# Antibody variants against the N-terminal Ras-GEF domain of human Rap guanine nucleotide exchange factor 2

Target sequence (residues cited without a prefix): KGHIVIKGTSERLTMHLVEEHSVVDPTFIEDFLLTYRTFLSSPMEVGKKLLEWFNDPSLRDKVTRVVLLWVNNHFNDFEGDPAMTRFLEEFENNLEREKMGGHLRLLNIACAAK

Starting Fv (heavy chain H: and light chain L:, each numbered sequentially): VH: QVQLQQSGPRLVRPSQTLSLTCAISGDSVSSGSAYWSWIRQSPSRGLEWLGRTLPNRPSRNYYAVSVKSRITVNPDTSRNQFTLQLNSVTPEDTALYYCARIPIDDDSVYHFDYWGQGTLVTVSS VL: QSALTQPASVSGSPGQSITISCTGTSSDIGGYDLVSWYQQHPDKAPKVLLYDVSKRASGVSSRFSGSKSGNTASLTISGLQAEDQADYHCSSRAGDHQNVFGGGTKLTVL

The two are predicted to dock like this:
Amino acid sequence: KGHIVIKGTSERLTMHLVEEHSVVDPTFIEDFLLTYRTFLSSPMEVGKKLLEWFNDPSLRDKVTRVVLLWVNNHFNDFEGDPAMTRFLEEFENNLEREKMGGHLRLLNIACAAK
Amino acid sequence: QVQLQQSGPRLVRPSQTLSLTCAISGDSVSSGSAYWSWIRQSPSRGLEWLGRTLPNRPSRNYYAVSVKSRITVNPDTSRNQFTLQLNSVTPEDTALYYCARIPIDDDSVYHFDYWGQGTLVTVSS
Amino acid sequence: QSALTQPASVSGSPGQSITISCTGTSSDIGGYDLVSWYQQHPDKAPKVLLYDVSKRASGVSSRFSGSKSGNTASLTISGLQAEDQADYHCSSRAGDHQNVFGGGTKLTVL
Repeated sequence: KGHIVIKGTSERLTMHLVEEHSVVDPTFIEDFLLTYRTFLSSPMEVGKKLLEWFNDPSLRDKVTRVVLLWVNNHFNDFEGDPAMTRFLEEFENNLEREKMGGHLRLLNIACAAK
Repeated sequence: QVQLQQSGPRLVRPSQTLSLTCAISGDSVSSGSAYWSWIRQSPSRGLEWLGRTLPNRPSRNYYAVSVKSRITVNPDTSRNQFTLQLNSVTPEDTALYYCARIPIDDDSVYHFDYWGQGTLVTVSS
Repeated sequence: QSALTQPASVSGSPGQSITISCTGTSSDIGGYDLVSWYQQHPDKAPKVLLYDVSKRASGVSSRFSGSKSGNTASLTISGLQAEDQADYHCSSRAGDHQNVFGGGTKLTVL
């Protein structure tokens, strides 16, 4: 994008999580979740950005979809990691505050299945 | 139609543990679509929320400050029920105890939409 | 946690409207739009009337309405009927994931 300053590939890839995706790139989020450990040092680097972006109403639905995919398909990133457990708790609190009970229900179902 | 059916003793001696059970029909305790809660009512304090559990999500279990050192709310998936355990009871714990459901849906996550029938528990020697 | 303040009693005549207040703080009613109201007849469990401040539960008459301003929530019952005579309780989310109730209001229909 025209406003992205050249910093590093990891920052550019992470920012793309909340950018518009065409139907021809429907797998970017899943591909990111499979590969981010090759260029980020911890899951919490992603978690911090997702929490920040949740506060922007225009990004909220996309952020929530990313978290749901993360929990549903990559739950091992959360198991045994206290920082990621706290991330989930804070994200769930955010969903409650914004009255997104339907999304919270889906998240709870995904977590309970593990 | 969700129904909550309570059971448990009506008389408990001071210092003992109060245990009550709430059996659920029409919903699953472990569905992830509801919290399961206990509330009590006394003439001196009115309605008092005690705690809630979200099965398989212990980080989502919360208890009222007034009882948090003595209370546990435990789901039992195999029997589709949940229990209240309140340790070290005193006569101040005498009350009518209710179990209740808190739905997690599009509208709200903090109201009690179905209640059990109530169990009057007396704490007395 | 904070208790919510309700009047101990209110009364009205059939056909009139009455309002029951529920006052908390910025840490509960003022901080969240998660107020609910319950009706309780003698010897029965509470039954939800309203949630999320103003949404009516299934099967609840449109005579029951709710609102909130600042730290105070209100339940209004219009067209009072004899069967409305009951205790009414408000509840809210509070800080630190607590749920709090008001002290209850006895409604008498004269």

All structures and binding effects described here are predicted by computation, and none is measured.

## H:S33N and H:D105Y

Combining H:S33N in CDR-H1 with H:D105Y in CDR-H3 raises predicted affinity. The starting Fv has no reliable binding pose, whereas here H:N33 hydrogen-bonds to R105 and H:Y105 grazes G101 and G102. Either change could be responsible. This mutant becomes the template, the best design so far and the basis for comparison.

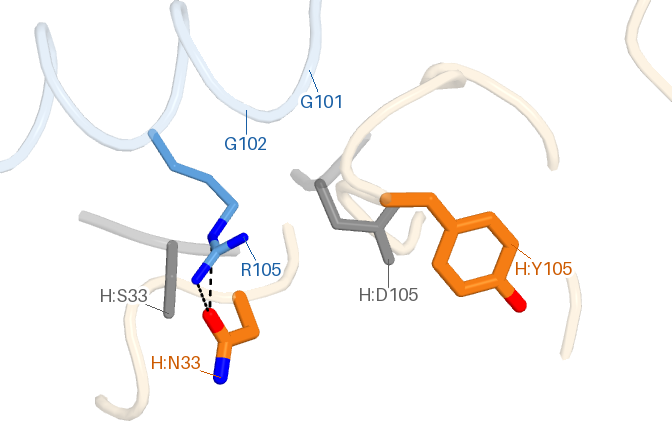
H:D105Y and H:S33N near G101, G102 and R105, with old side chains gray, new ones orange and target residues blue. In every panel, a dashed line is a polar contact in that particular model; some don't hold up in repeat predictions, and the text doesn't count them.

## H:N33D, H:D106E and L:H97K

With H:N33D, H:D106E (CDR-H3) and L:H97K (CDR-L3), predicted affinity is far lower. In the template, H:N33 and H:D106 engage R105, while L:H97 rests against E89 and N93. The mutant cannot be placed reliably, so contacts do not reveal the cause. The template stands.

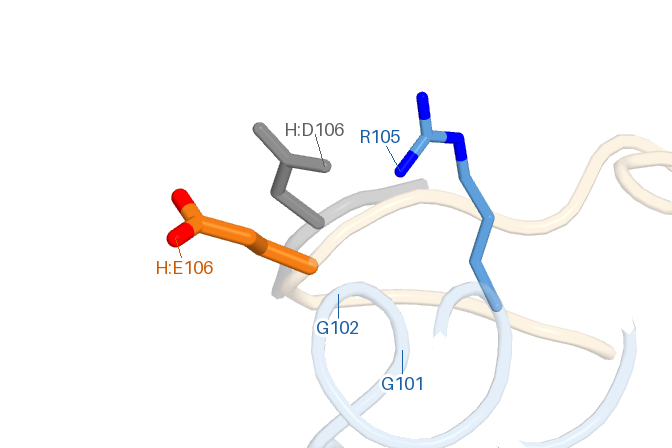
H:D106E beside G101, G102 and R105.

## H:Y35V and H:V109Y

H:Y35V in CDR-H1 and H:V109Y in CDR-H3 lower predicted affinity sharply and are discarded. Both original residues meet E96, the tyrosine by hydrogen bonding and the valine by packing. Extra bulk at H:109 may crowd the site, but the mutant's pose is too uncertain to tell.

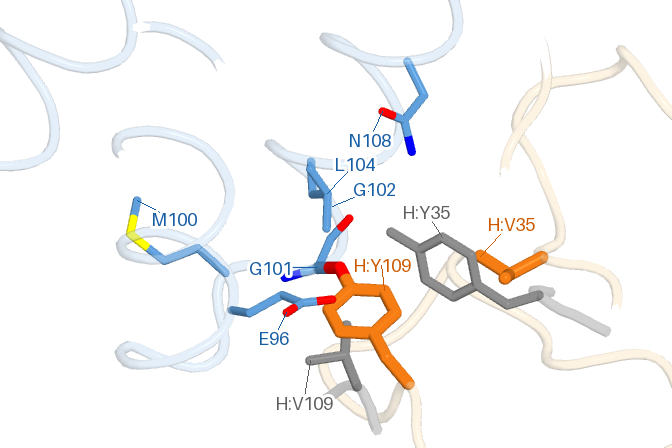
H:V109Y and H:Y35V near E96, M100 and L104.

## H:D106W and H:S108T

The CDR-H3 pair H:D106W and H:S108T probably lowers predicted affinity and is not kept. Tryptophan preserves backbone bonding to G101 and G102 and packs against G102 and target H103, but cannot replace the aspartate's salt bridge to R105. H:108 only skims K99 and G101 in either form.

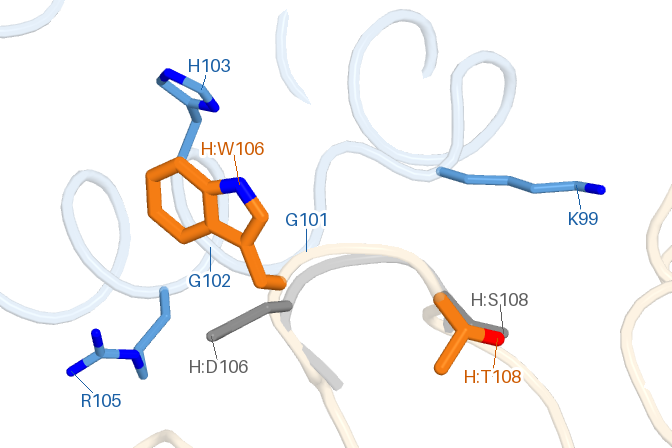
H:D106W and H:S108T beside target K99, G101, G102, H103 and R105.

## H:D106E and L:L34D

Predicted affinity is lower when H:D106E accompanies L:L34D in CDR-L1, so the template stays. Although still acidic, the longer H:E106 loses the R105 salt bridge and the backbone bonds to G101 and G102. That loss may outweigh the salt bridge L:D34 forms with K99, which leucine only packed against.

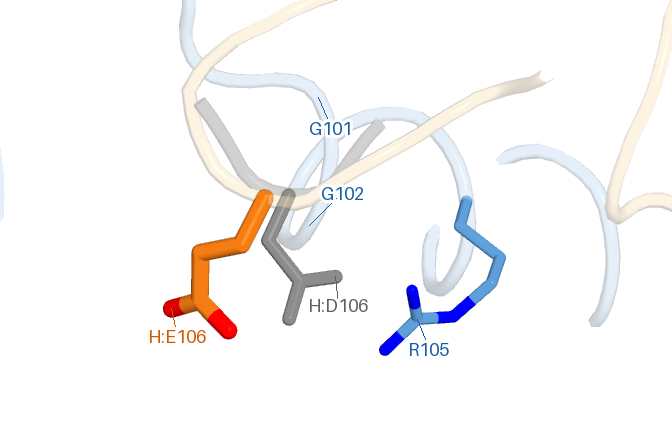
H:D106E with G101, G102 and R105.

## H:P58L, L:L34D and L:R93K

H:P58L (CDR-H2), L:L34D and L:R93K (CDR-L3) give higher predicted affinity, and all enter the template. Where proline made no lasting contact, H:L58 lies against F75 and E79. L:D34 pairs with K99 in a target loop, and L:K93 preserves the arginine's bonds to N93 and E96. Nonpolar packing and charge pairing plausibly both contribute.

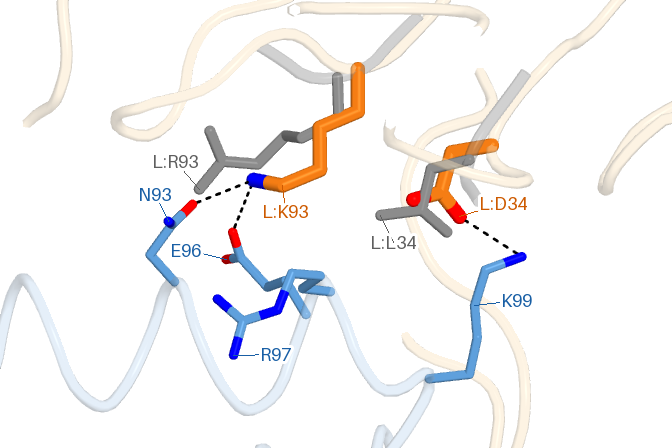
L:R93K and L:L34D near N93, E96, R97 and K99.

## H:L54G and L:K93R

H:L54G in CDR-H2 and the reversion L:K93R leave predicted affinity essentially unchanged and are not adopted. Glycine gives up the leucine's packing on N108, and L:R93 merely brushes R97 instead of bonding to N93 and E96. New contacts from H:P55 to E92, L104 and N108 may compensate.

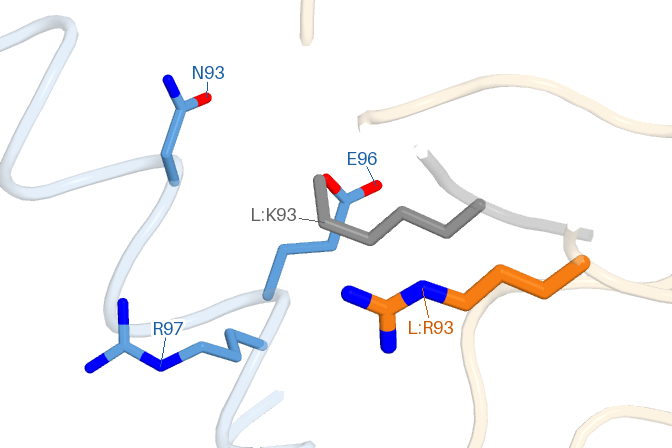
L:K93R beside N93, E96 and R97.

## H:R57W and H:Y105N

For H:R57W (CDR-H2) with H:Y105N, predicted affinity is probably lower, and the template is retained. Tryptophan still meets F75 and C111 but loses the arginine's hydrogen bonds to the backbone of A110 through A112, where a helix ends. A new backbone bond from H:N105 to G101 apparently does not make up the difference.

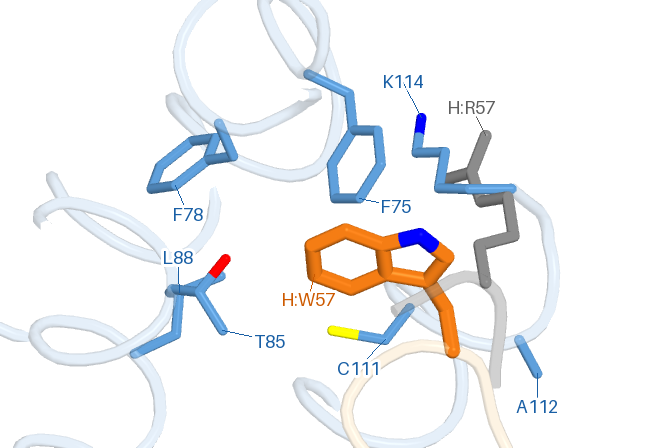
H:R57W near F75, L88, C111 and A112.

## L:H97K and L:N99Y

The CDR-L3 changes L:H97K and L:N99Y yield far higher predicted affinity and are carried forward. Histidine hydrogen-bonded to E96 and the E89 backbone; lysine forms salt bridges with E92 and E96 and hydrogen-bonds to N93. A flexible cation likely suits these glutamates, one helical turn apart. L:99 has no persistent target contact before or after, though an indirect contribution remains possible.

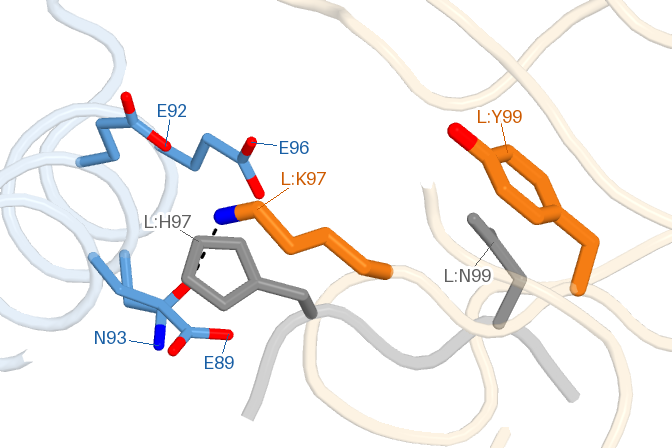
L:H97K and L:N99Y with E89, E92, N93 and E96.

## H:R60M and L:D96S

Predicted affinity falls steeply with H:R60M in CDR-H2 and L:D96S in CDR-L3, and neither is kept. Methionine lies along L88, E89 and E92 without the arginine's salt bridge to E92. Serine still touches N93 but loses the hydrogen bond to it and the salt bridge to R97. Packing seems a poor substitute for charge pairing here.

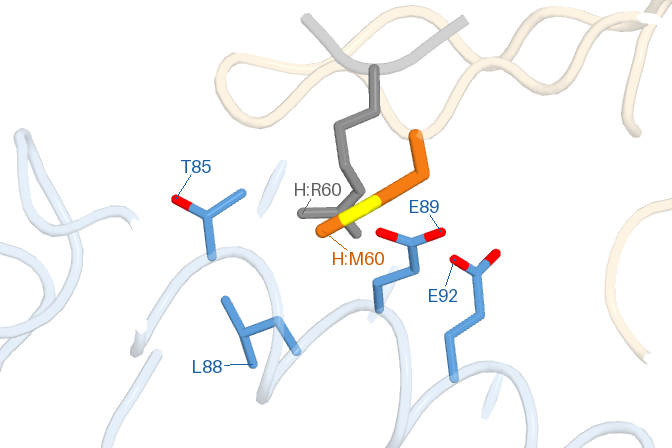
H:R60M beside T85, L88, E89 and E92.

## H:G32L, H:L54Q and H:R57F

The mutant carrying H:G32L (CDR-H1), H:L54Q and H:R57F has lower predicted affinity and is set aside. H:L32 adds packing on N108, I109 and A112, while H:Q54 trades N108 packing for a hydrogen bond to E92. Like tryptophan, H:F57 keeps F75 but forfeits the backbone bonds at the helix end, a plausible source of the decline.

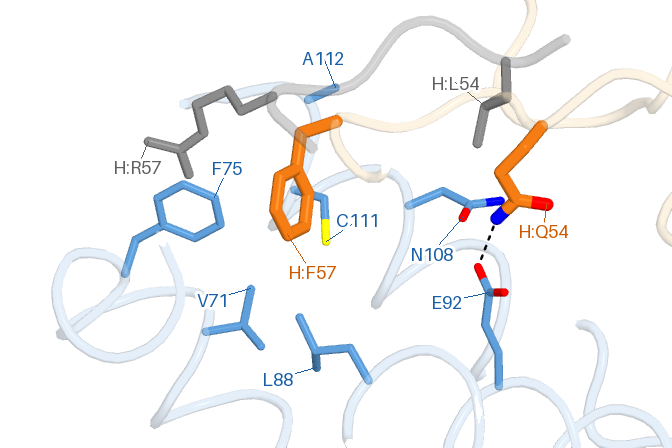
H:R57F and H:L54Q near F75, L88, E92, N108 and C111.

## H:N33D and H:D106E

On this template, H:N33D with H:D106E leaves predicted affinity about the same, and the pair is not adopted. H:E106 retains the bonds to G101 and G102, while the R105 salt bridge passes from H:106 to H:D33, perhaps an even exchange. The same pair fared far worse when introduced alongside L:H97K earlier, suggesting that the surrounding sequence matters.

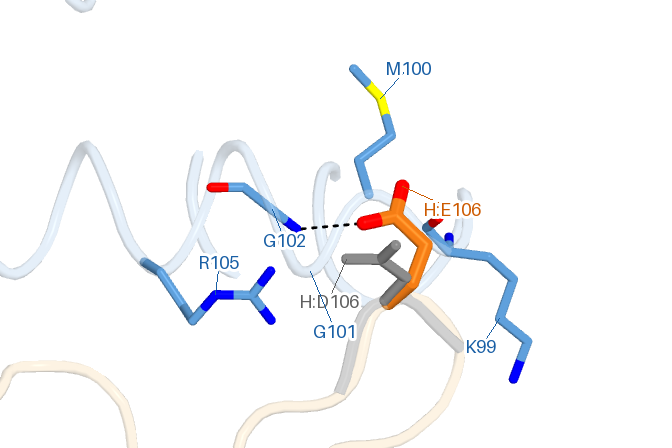
H:D106E with M100, G101, G102 and R105.

## H:I104W and L:D96Y

Much lower predicted affinity follows H:I104W (CDR-H3) and L:D96Y, so the template holds. There, H:I104 fits against G101, L104 and R105, and L:D96 bonds to N93 and R97. Aromatic bulk or the lost charge could be at fault, but no dependable pose emerges to distinguish them.

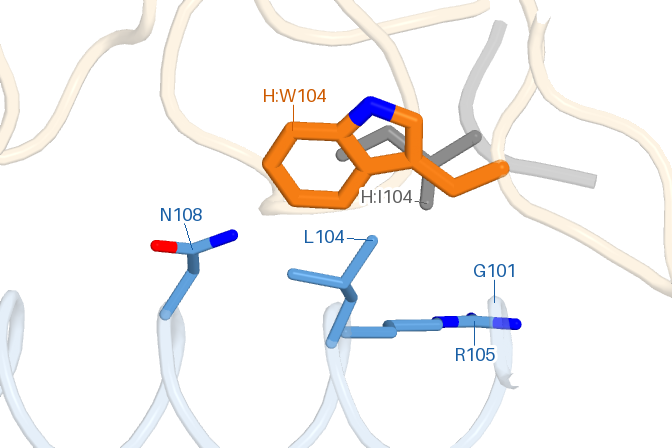
H:I104W near G101, L104, R105 and N108.

## H:N33E, H:D107E and H:Y110H

H:N33E and the CDR-H3 changes H:D107E and H:Y110H have little net effect on predicted affinity and are not retained. H:E33 rests on R105 as asparagine did, and H:E107 loses a backbone hydrogen bond to K99. H:H110 still packs against E96, now bonding to its backbone, which may preserve much of the tyrosine's role.

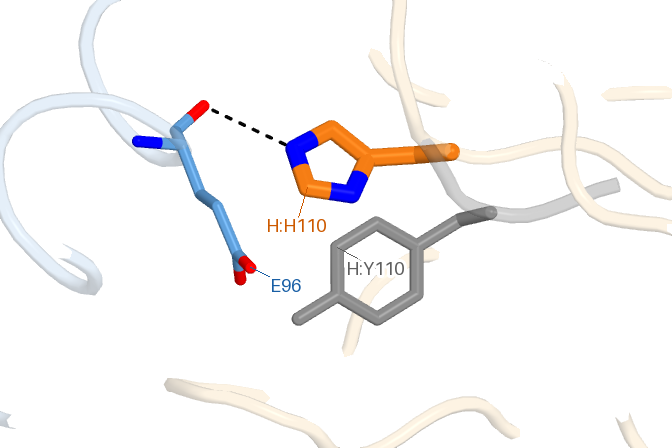
H:Y110H beside E96.

## H:G32Y, H:V109Q and L:D34W

Together, H:G32Y, H:V109Q and L:D34W give far lower predicted affinity and are dropped. H:Y32 packs against N108, I109 and A112 but loses glycine's backbone bond to N108. H:Q109 replaces the valine's packing on E96 with glancing contacts, and L:W34 lies against R97 and K99 without a salt bridge. The added aromatic surface apparently cannot offset these losses.

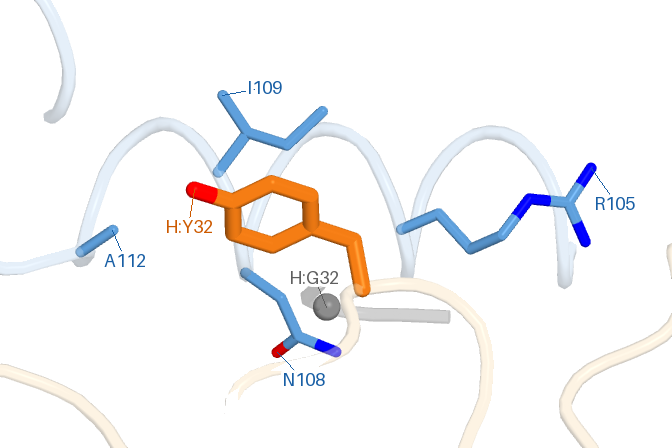
H:G32Y near R105, N108, I109 and A112.

## H:N33E and H:Y35I

Predicted affinity is slightly lower with H:N33E and H:Y35I, leaving the template in place. H:E33 maintains packing on R105, while isoleucine loses the tyrosine's faint contacts with E96, L104 and N108. The cost may be indirect, since H:V109 also loses its packing on E96 and H:D107 its bond to K99.

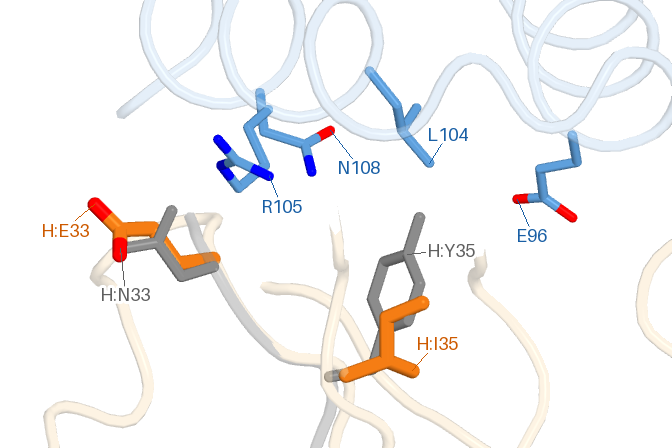
H:N33E and H:Y35I with E96, L104, R105 and N108.

## H:N56P, H:R57E and L:D96Y

The CDR-H2 changes H:N56P and H:R57E, together with L:D96Y, lower predicted affinity greatly and are rejected. Proline loses the asparagine's packing on C111. H:E57 gives up the bonds at the helix end and brings a negative charge near E79, likely causing repulsion. L:Y96 touches N93 but no longer pairs with R97.

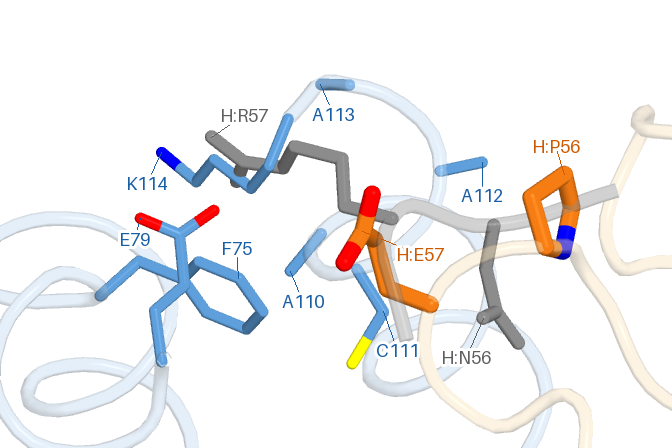
H:R57E and H:N56P near F75, E79, C111 and A112.

## H:S33N, H:P58L, H:D105Y, L:L34D, L:R93K, L:H97K and L:N99Y

These accumulated changes define the best design, which has a confidently modelled interface and far higher predicted affinity than the starting Fv.

Final sequence: VH: QVQLQQSGPRLVRPSQTLSLTCAISGDSVSSGNAYWSWIRQSPSRGLEWLGRTLPNRLSRNYYAVSVKSRITVNPDTSRNQFTLQLNSVTPEDTALYYCARIPIYDDSVYHFDYWGQGTLVTVSS VL: QSALTQPASVSGSPGQSITISCTGTSSDIGGYDDVSWYQQHPDKAPKVLLYDVSKRASGVSSRFSGSKSGNTASLTISGLQAEDQADYHCSSKAGDKQYVFGGGTKLTVL

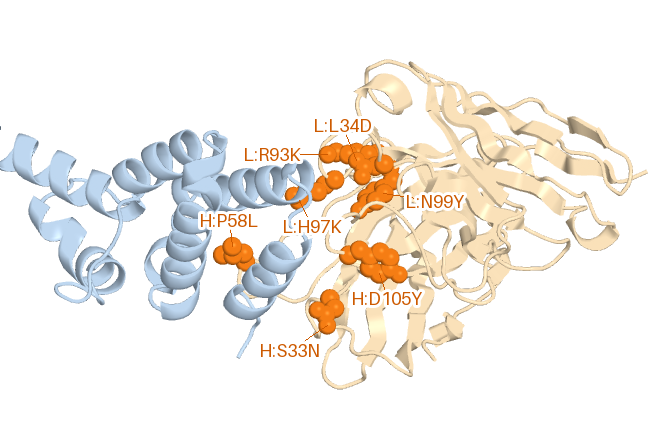
The final complex, with the target pale blue, the binder pale orange and side chains that differ from the start as orange spheres.

The predictions favor a binder that complements the target's charges. Basic H:R60 and L:K97 meet the acidic patch of E92 and E96, while aspartates face the basic residues: L:D96 at R97, L:D34 and L:D52 at K99, and H:D106 at R105. Arginine is preferred at H:57, where it combines packing on F75 with hydrogen bonds to the helix end. Moderately sized aliphatic residues, H:L58, H:I104 and H:V109, supply further packing.

There appears to be some latitude at H:33, H:107 and H:110. The predictions disfavor aromatic or acidic residues at H:57, larger side chains at H:104 and H:109, and loss of the acids facing R97, K99 and R105. Because every mutant combines changes, these preferences for individual positions remain inferences.